# Mutating a nanobody against a bacterial ferredoxin-type protein

A leucine on a β-strand marked this site, offering its backbone for hydrogen bonds and its side chain for packing. It belonged to the target, a bacterial 4Fe-4S ferredoxin-type domain-containing protein, and the binder was a 126-residue nanobody.

Target sequence: MAESLNKEKARRAASHPDRPGDRCRAEPGAFRPVVNRNRCEAKGDCVEVCPYQVFEVARIESADFEALSLRGKLKVLVHGRKTAYTPNAAQCQACGLCVVACPEKAIALVPAPAPG

Starting nanobody: DVQLVESGGGLVQAGGSLRVSCAASGRTSSIKATGWFRQAPGKEREFVAAINTFNDFTYYADSVKGRFTISRDSAKNTVYLQMNSLKPEDTAVYYCAADVQHLGIIMTDPKDYDYWGQGTQVTVSS

In silico complex, binder last:
């Protein structure tokens, strides 16, 4: 099992006073998380709290590294050249756990574009 | 309650730049995100850009991405929209709006914004 839900961290995030909602509020695909990679330190709290396995901490791809600020590049190098990705963003149900659980406040939710 | 006042609108030639400002007062600590919307004559109000207060994440409509920049000065309770490379189709009344409900989520539907300013006219001549 490469990814596991940390029920204790998820429970703490769910009871966070600033969490949007106390349960999932949207159909899958209505919202998606976006990661600010200049703030992300690849700590994996988003992976540990997400019940839908939206996130993966992985080696940063070259294009994403090149887009970082100078401070962001140094931060990523210090933290093992990793960042958070959202390979399963389509499964996001806008529960907000990742937003409040990230110690670097690196995650926001945005509406997904409607198909068209 | 939150009061929003836009300023900085005016007339500018195509290709020019303009910065509009949105000053917030009242219960400003309740603001979770500030958005800019615009309405041209005969059209519905459309989303332009937004910034949240939780982590300063920004989001732009495709039509303005790369040309417009939203930013926030928390000390002044003011949000700015820097508009570069302006086109005649950018002509509209620009409204700022505050979302006091959705922490860490950026909404693009005007119905999800609770407080609105009076609007400022931006006119881009060819």
């Amino acid at each position: 099992m490469a990814e596991s839900l940390n029920k204790e961290k998820a429970r703490r995030a769910a009871s966070h006073p600033d969490r949007p909602g106390d349960r999932c509020r949207a159909e899958p695909g209505a919202f998606r998380p976006v990661v600010n990679r200049n703030r992300c330190e690849a700590k994996g709290d988003c992976v540990e709290v997400c019940p839908y396995q939206v996130f993966e901490v992985a080696r940063i791809e070259s294009a994403d590294f090149e887009a970082l600020s100078l401070r962001g590049k140094l931060k990523v190098l210090v933290h093992g050249r990793k960042t958070a990705y959202t390979p399963n963003a389509a499964q996001c149900q806008a529960c907000g756990l990742c937003v409040v659980a990230c110690p670097e406040k690196a995650i926001a939710l945005v509406p997904a574009p409607a198909p068209g | 309650d939150v009061q929003l006042v836009e300023s900085g609108g005016g007339l500018v030639q195509a290709g020019g730049s303009l910065r509009v400002s949105c000053a917030a007062s009242g219960r400003t600590s309740s603001i979770k995100a500030t958005g800019w919307f615009r309405q041209a004559p005969g059209k519905e109000r459309e989303f332009v850009a937004a910034i949240n207060t939780f982590n300063d994440f920004t989001y732009y409509a495709d039509s303005v991405k790369g040309r417009f920049t939203i930013s926030r000065d928390s000390a002044k309770n003011t949000v700015y929209l820097q508009m570069n490379s302006l086109k005649p189709e950018d002509t509209a009344v620009y409204y700022c709006a505050a979302d006091v409900q959705h922490l860490g989520i950026i909404m693009t539907d005007p119905k999800d914004y609770d407080y609105w300013g009076q609007g400022t006219q931006v006119t881009v001549s060819s």

Every structure and effect on binding here came from computation, not experiment. Numbering is sequential along each chain and follows no antibody scheme.

In the starting model, Gly104 and Ile106 of the nanobody's CDR3 loop made backbone-to-backbone hydrogen bonds with that leucine, target Leu109. Between them, Ile105 lay against target Pro20, Phe31 and Leu109. The CDR2 loop met the target through Phe54, Asn55, Phe57 and Tyr59.

## 1. F54E

With F54E, the nanobody ranked below the start in predicted binding. Its Phe54 had rested on target Val99 and Lys105, whereas glutamate formed a salt bridge with the lysine and left the valine. An exposed ion pair may have been poor compensation for aromatic packing, even with new contacts from binder Asn55 to target Arg39 and binder Tyr59 to target Pro111.

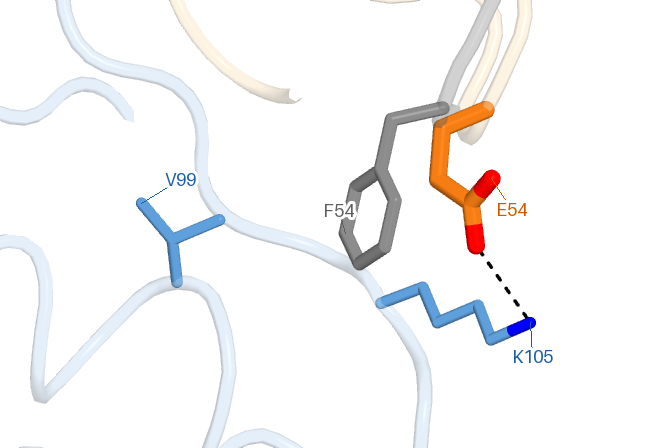
F54E is shown with the old side chain in gray, the new one in orange, and target Val99 and Lys105 in blue. Each close-up shows one of several predicted models, with close polar atoms joined by dashes; the text follows the consensus of the predictions, so the two can differ.

## 2. I106K

Under I106K, the modelled interface became far weaker. Binder Ile106 had paired with the backbone of target Leu109, but the mutant could not be placed reliably. A charge probably sat badly beside this nonpolar stretch of strand.

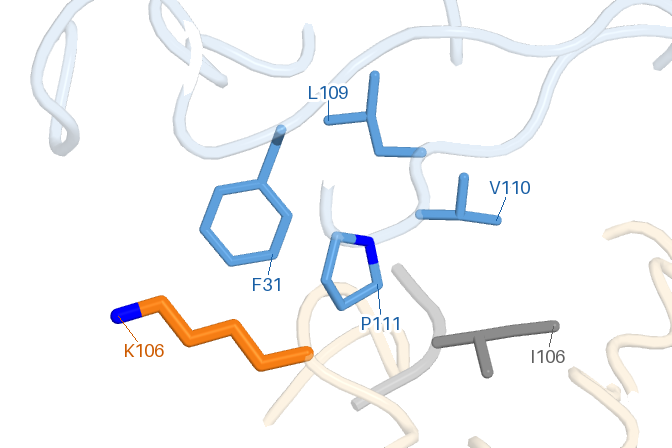
I106K is overlaid on the earlier pose near target Phe31, Leu109, Val110 and Pro111.

## 3. Y59L

Y59L seemed binding-neutral in the prediction and was not kept. Leucine leaned on target Val110 as the tyrosine had, suggesting that this contact needed neither the ring nor its hydroxyl.

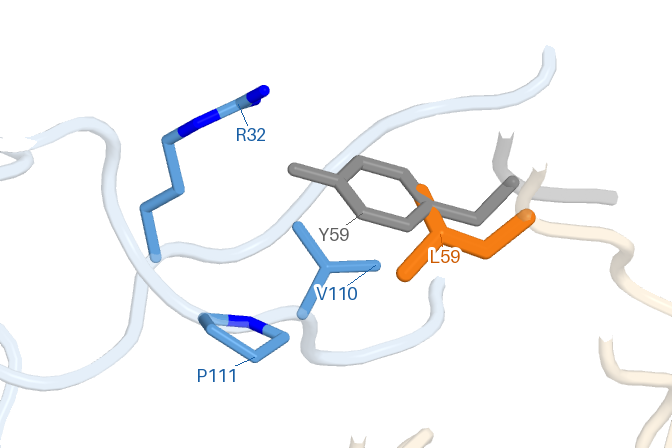
Y59L is shown with target Arg32, Val110 and Pro111.

## 4. I106W

With I106W, predicted binding fell far below that of the start. No dependable complex emerged to show what became of the bond to target Leu109. Tryptophan is hydrophobic, so size or shape apparently mattered here too.

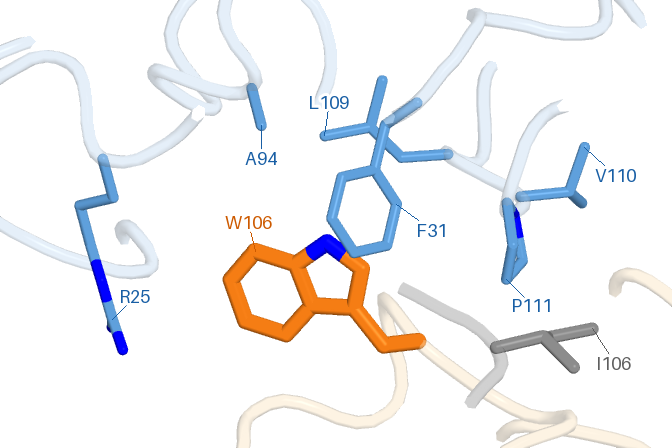
I106W is laid onto the earlier pose among target residues including Phe31, Leu109 and Pro111.

## 5. F57Y/I105A/I106L

Under F57Y/I105A/I106L, the computed interface weakened sharply. Binder Phe57 had covered target Val34, Asn36 and Ala108, while both isoleucines had engaged target Leu109. The mutant's position was uncertain, and although alanine removed much nonpolar surface, no one mutation could be blamed.

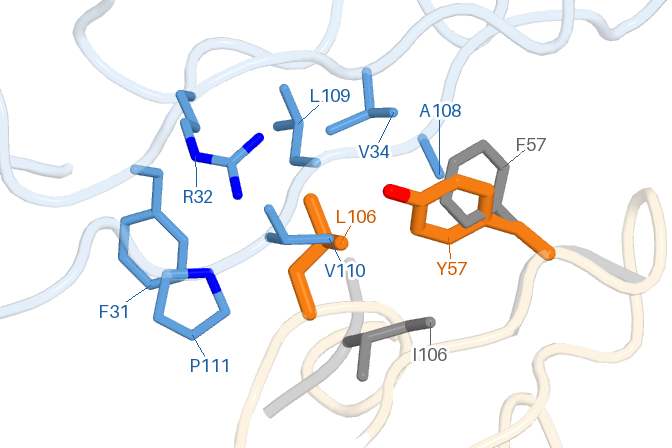
F57Y and I106L are superimposed on the earlier pose near target Phe31, Val34, Ala108 and Leu109.

## 6. T108P

T108P appeared to help predicted binding, and this mutant became the best design so far. In CDR3, Thr108 had only grazed target Pro111, while proline settled against both Pro111 and Phe31. Binder Phe57 also gained contacts with target Val35, Ala106 and Ile107. Proline's nonpolar ring plausibly suited the two target rings, and its restricted backbone may have steadied the loop.

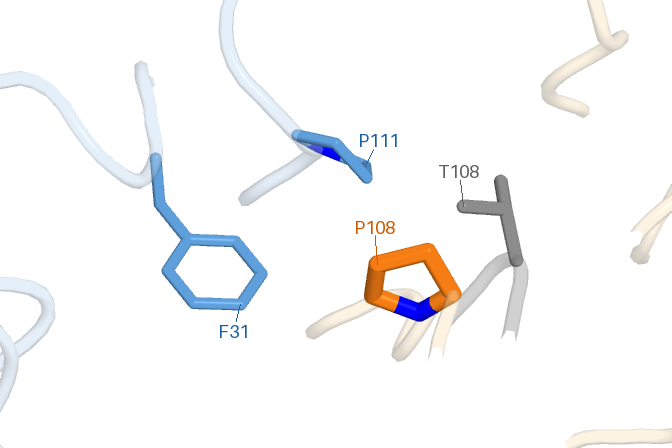
T108P is shown beside target Phe31 and Pro111.

## 7. G104S

With G104S, the nanobody ranked far below the T108P design as a predicted binder. Serine kept the backbone bond to target Leu109 and added contact with target Val99, but binder His102 came away from target Cys24. Making room for even a small side chain may have strained the loop.

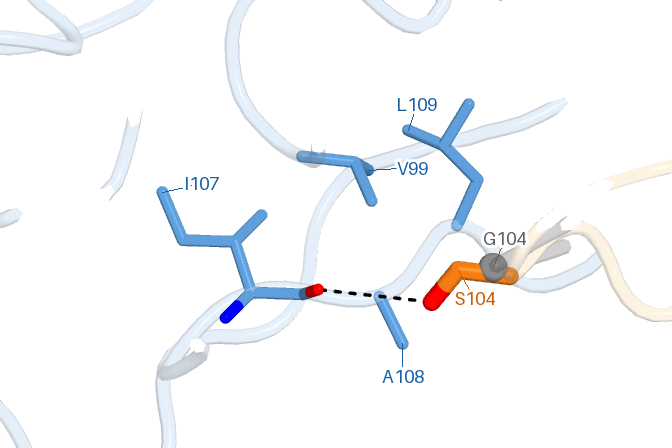
G104S is shown with target Val99, Ile107, Ala108 and Leu109.

## 8. F54E/F57I/D109P

Under F54E/F57I/D109P, the modelled interface grew stronger, and all three mutations were carried forward with T108P. Glu54 again formed a salt bridge with target Lys105. Ile57 retained target Val34, Asn36, Ile107 and Ala108 but gave up Val35 and Ala106, while binder position 109, in CDR3, had no persistent target contact before or after.

Binder Asn55 exchanged packing on target Lys105 for a backbone hydrogen bond to target Asn36, and binder His102 and Pro108 lost their contacts with target Cys24 and Phe31, respectively. These changes did not clearly explain the gain. F54E alone had been unfavorable earlier, and neither companion was tried separately, so the credit belonged to the set.

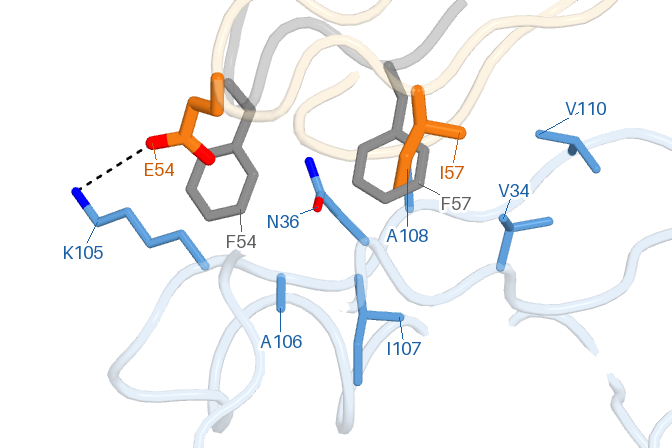
F57I and F54E are shown near target Val34, Asn36, Lys105 and Ala108.

## 9. G104W

G104W seemed to hurt predicted binding badly. The backbone bond to target Leu109 survived, tryptophan reached target Arg19, Pro20 and Val99, and binder Ile106 picked up target Val110. As with serine, added contact came with a worse result, hinting that the loop depended on glycine's small size or backbone freedom.

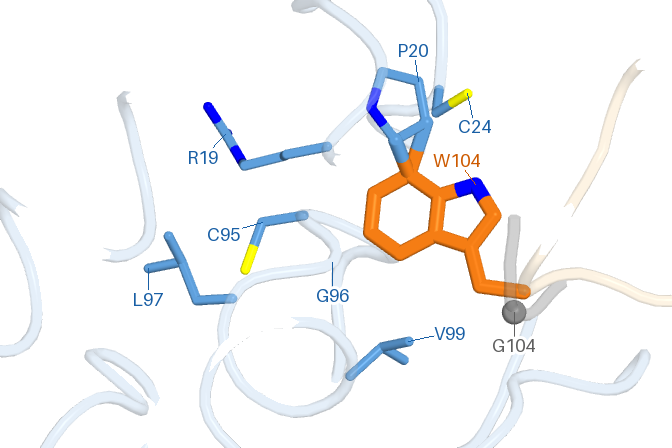
G104W is shown among target residues including Arg19, Pro20 and Val99.

## 10. I105T

With I105T, predicted binding dropped far below that of the best design so far. Binder Ile105 had nestled among target Pro20, Phe31 and Leu109, whereas threonine merely brushed target Ala108 and Leu109. Threonine shares isoleucine's β-branching but is shorter and polar, so it probably left this hydrophobic patch poorly covered.

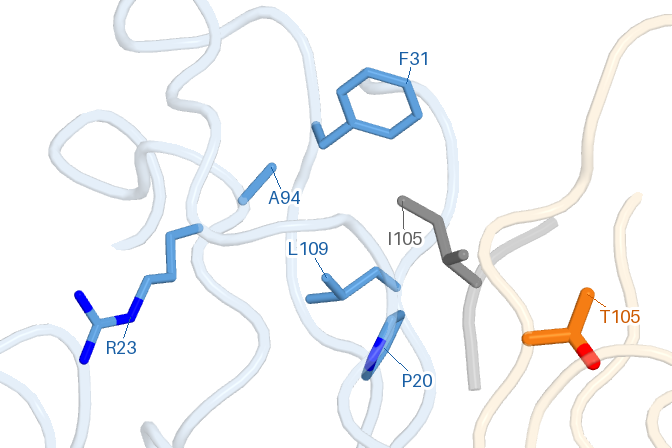
I105T is shown with target Pro20, Arg23, Phe31, Ala94 and Leu109.

## 11. Y59V/L103Y/G104S

Under Y59V/L103Y/G104S, the computed interface became much weaker. Val59 preserved the contacts with target Val110 and Pro111, and Tyr103 kept target Asp18 while adding Val99. Ser104, however, lost the bond to target Leu109 and found no lasting replacement. Having been costly alone, G104S was the likeliest culprit, though the others may have contributed.

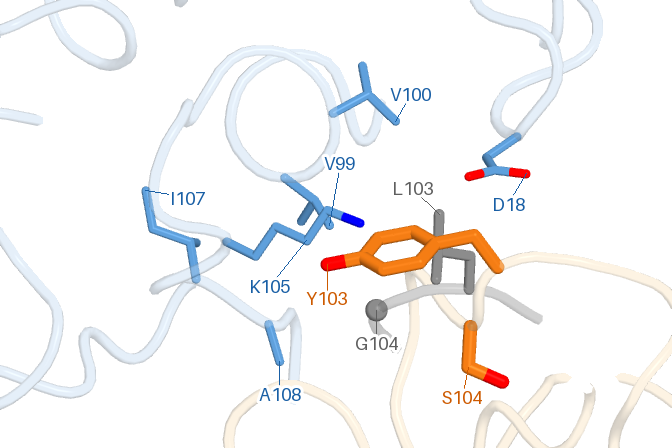
L103Y and G104S are shown near target Asp18, Val99 and Ala108.

## 12. I57F/V100P/H102G

I57F/V100P/H102G looked very damaging to predicted binding and gave no trustworthy arrangement of the two chains. Ile57 had packed against the target's strands, His102 had hydrogen-bonded to target Arg23, and binder Val100 had made no regular contact. Since phenylalanine had served at position 57 earlier, suspicion fell on the proline and glycine, which could have reshaped CDR3.

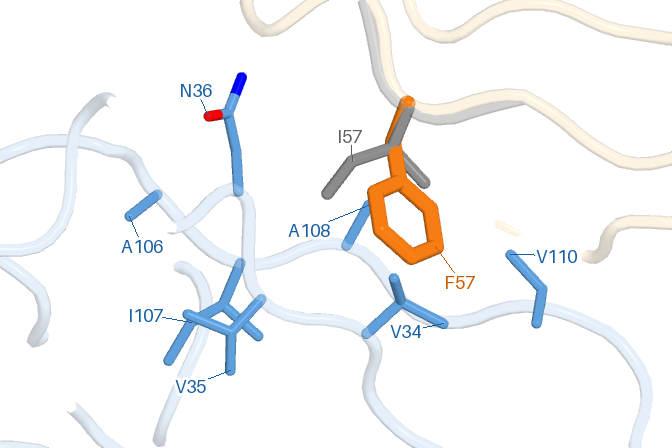
I57F is overlaid on the earlier pose near target Val34, Asn36, Ile107 and Ala108.

## 13. N52V

With N52V, the nanobody ranked above the best design so far in predicted binding and replaced it. In CDR2, Asn52 had scarcely reached target Ala108, whereas valine packed against it, and binder Ile106 gained contact with target Pro111. A nonpolar side chain was presumably a better neighbor than an amide for alanine's methyl group. The gain came although binder Glu54 lost its salt bridge to target Lys105.

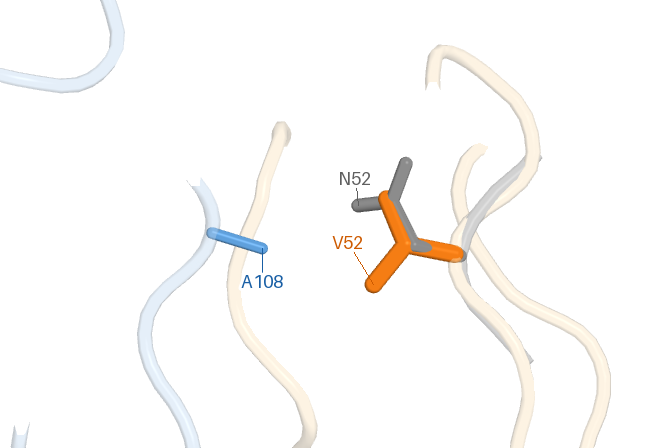
N52V is shown beside target Ala108.

## 14. I57L

Under I57L, the modelled interface became far weaker than that of the N52V design. Ile57 had contacted target Val34, Asn36, Ile107 and Ala108, but its isomer yielded no credible complex. Shape may have mattered, yet phenylalanine had been tolerated earlier, so a simple need for β-branching could not explain the loss.

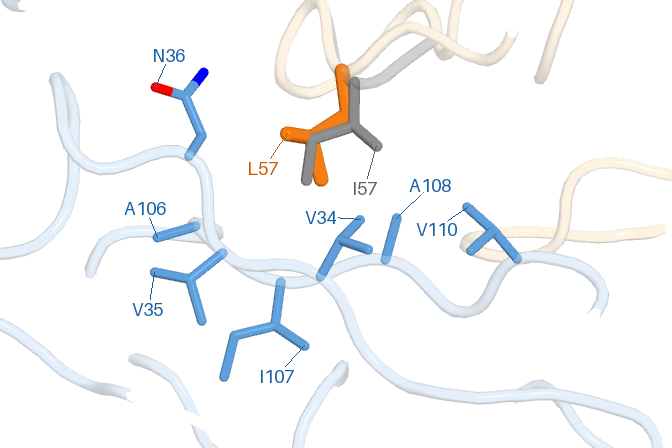
I57L is shown near target Val34, Asn36, Ile107 and Ala108.

## 15. N55R/Y59W/I106N

N55R/Y59W/I106N appeared to cost a great deal of predicted binding, and the mutant's placement was unresolved. Asn55 had hydrogen-bonded to target Asn36 and the backbone of target Lys105 and Ile107, an arrangement a long arginine would probably struggle to copy. Tyr59 and Ile106 had both touched target Pro111, so added bulk at one or polarity at the other could also have been responsible.

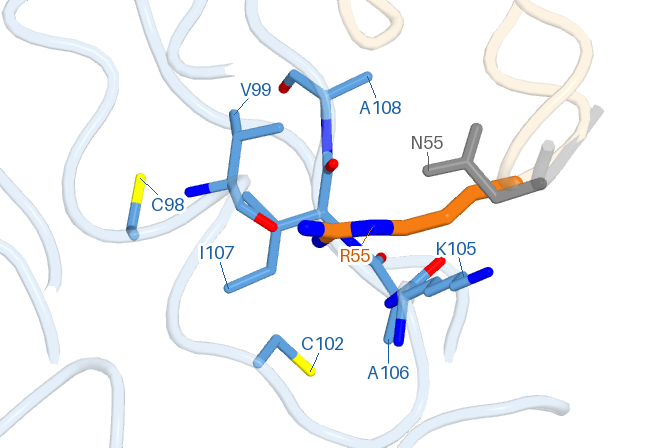
N55R is laid onto the earlier pose near target Val99, Lys105 and Ile107.

## 16. E54L/Y59F/G104D

With E54L/Y59F/G104D, the nanobody ranked far behind the best design so far as a predicted binder. Glu54 had engaged target Arg39 and Lys105, Tyr59 target Val110 and Pro111, and Gly104 target Leu109, but the new model was too uncertain to read. The result matched the other replacements of Gly104 without isolating it as the cause.

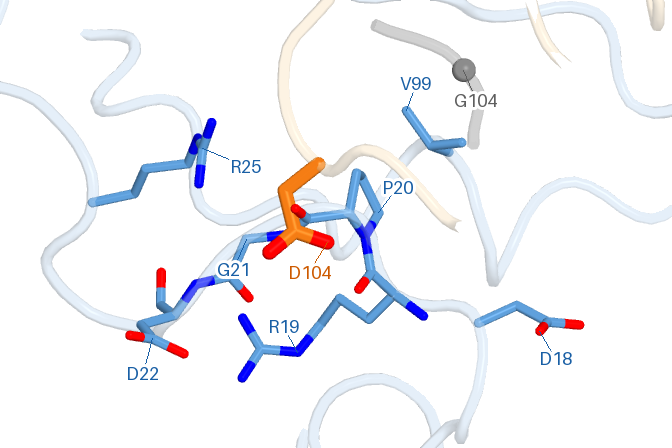
G104D is superimposed on the earlier pose near target Asp18, Pro20, Asp22 and Val99.

## 17. I106Y

Under I106Y, the computed interface weakened greatly. Ile106 had bonded to the backbone of target Leu109 and rested on target Pro111, while the mutant found no convincing binding position. Like lysine and tryptophan, tyrosine is longer than isoleucine and lacks its strand-favoring β-branch, which may have upset the backbone pairing.

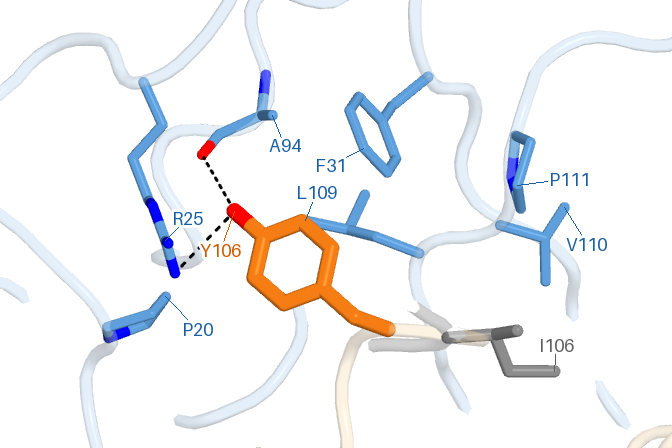
I106Y is overlaid on the earlier pose near target Phe31, Leu109 and Pro111.

## The best design and what the target favored

The best design overall carried N52V/F54E/F57I/T108P/D109P. Its predicted binding was far better than that of the start, and its interface was modelled with confidence.

Final nanobody: DVQLVESGGGLVQAGGSLRVSCAASGRTSSIKATGWFRQAPGKEREFVAAIVTENDITYYADSVKGRFTISRDSAKNTVYLQMNSLKPEDTAVYYCAADVQHLGIIMPPPKDYDYWGQGTQVTVSS

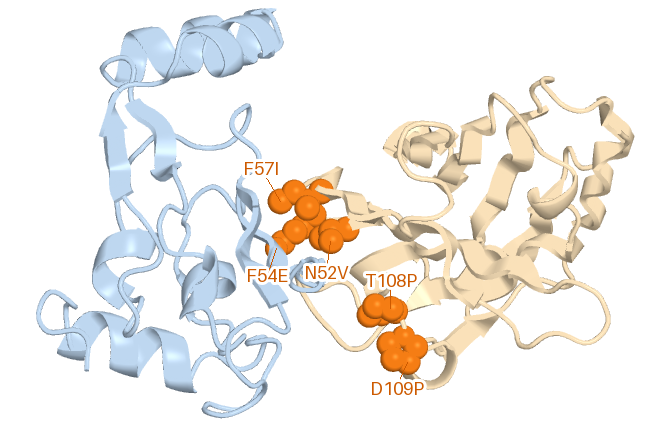
The whole final complex is shown with the target in pale blue, the binder in pale orange, and side chains that differ from the start as orange spheres.

The predictions favored a CDR3 that paired with the backbone of target Leu109 through Gly104 and Ile106, with Ile105 covering target Pro20, Phe31 and Leu109. Binder Leu103 and Met107 added packing on target Asp18 and Phe31, respectively, though neither was probed alone.

Around that core, the models preferred compact nonpolar side chains: valine at binder position 52 against target Ala108, and proline at 108 against target Pro111. Binder position 57 accommodated isoleucine or, earlier, phenylalanine, and position 59 accepted tyrosine or leucine. Binder Asn55 supplied hydrogen bonds to the target backbone. Binder Glu54 and Pro109 were supported only as part of a combination, and the salt bridge to target Lys105 appeared dispensable.

On the binder, the predictions argued against adding a side chain at 104, placing a smaller polar residue at 105, using a charged or aromatic residue at 106, or substituting leucine at 57. Extra contacts never made up for the loss of Gly104.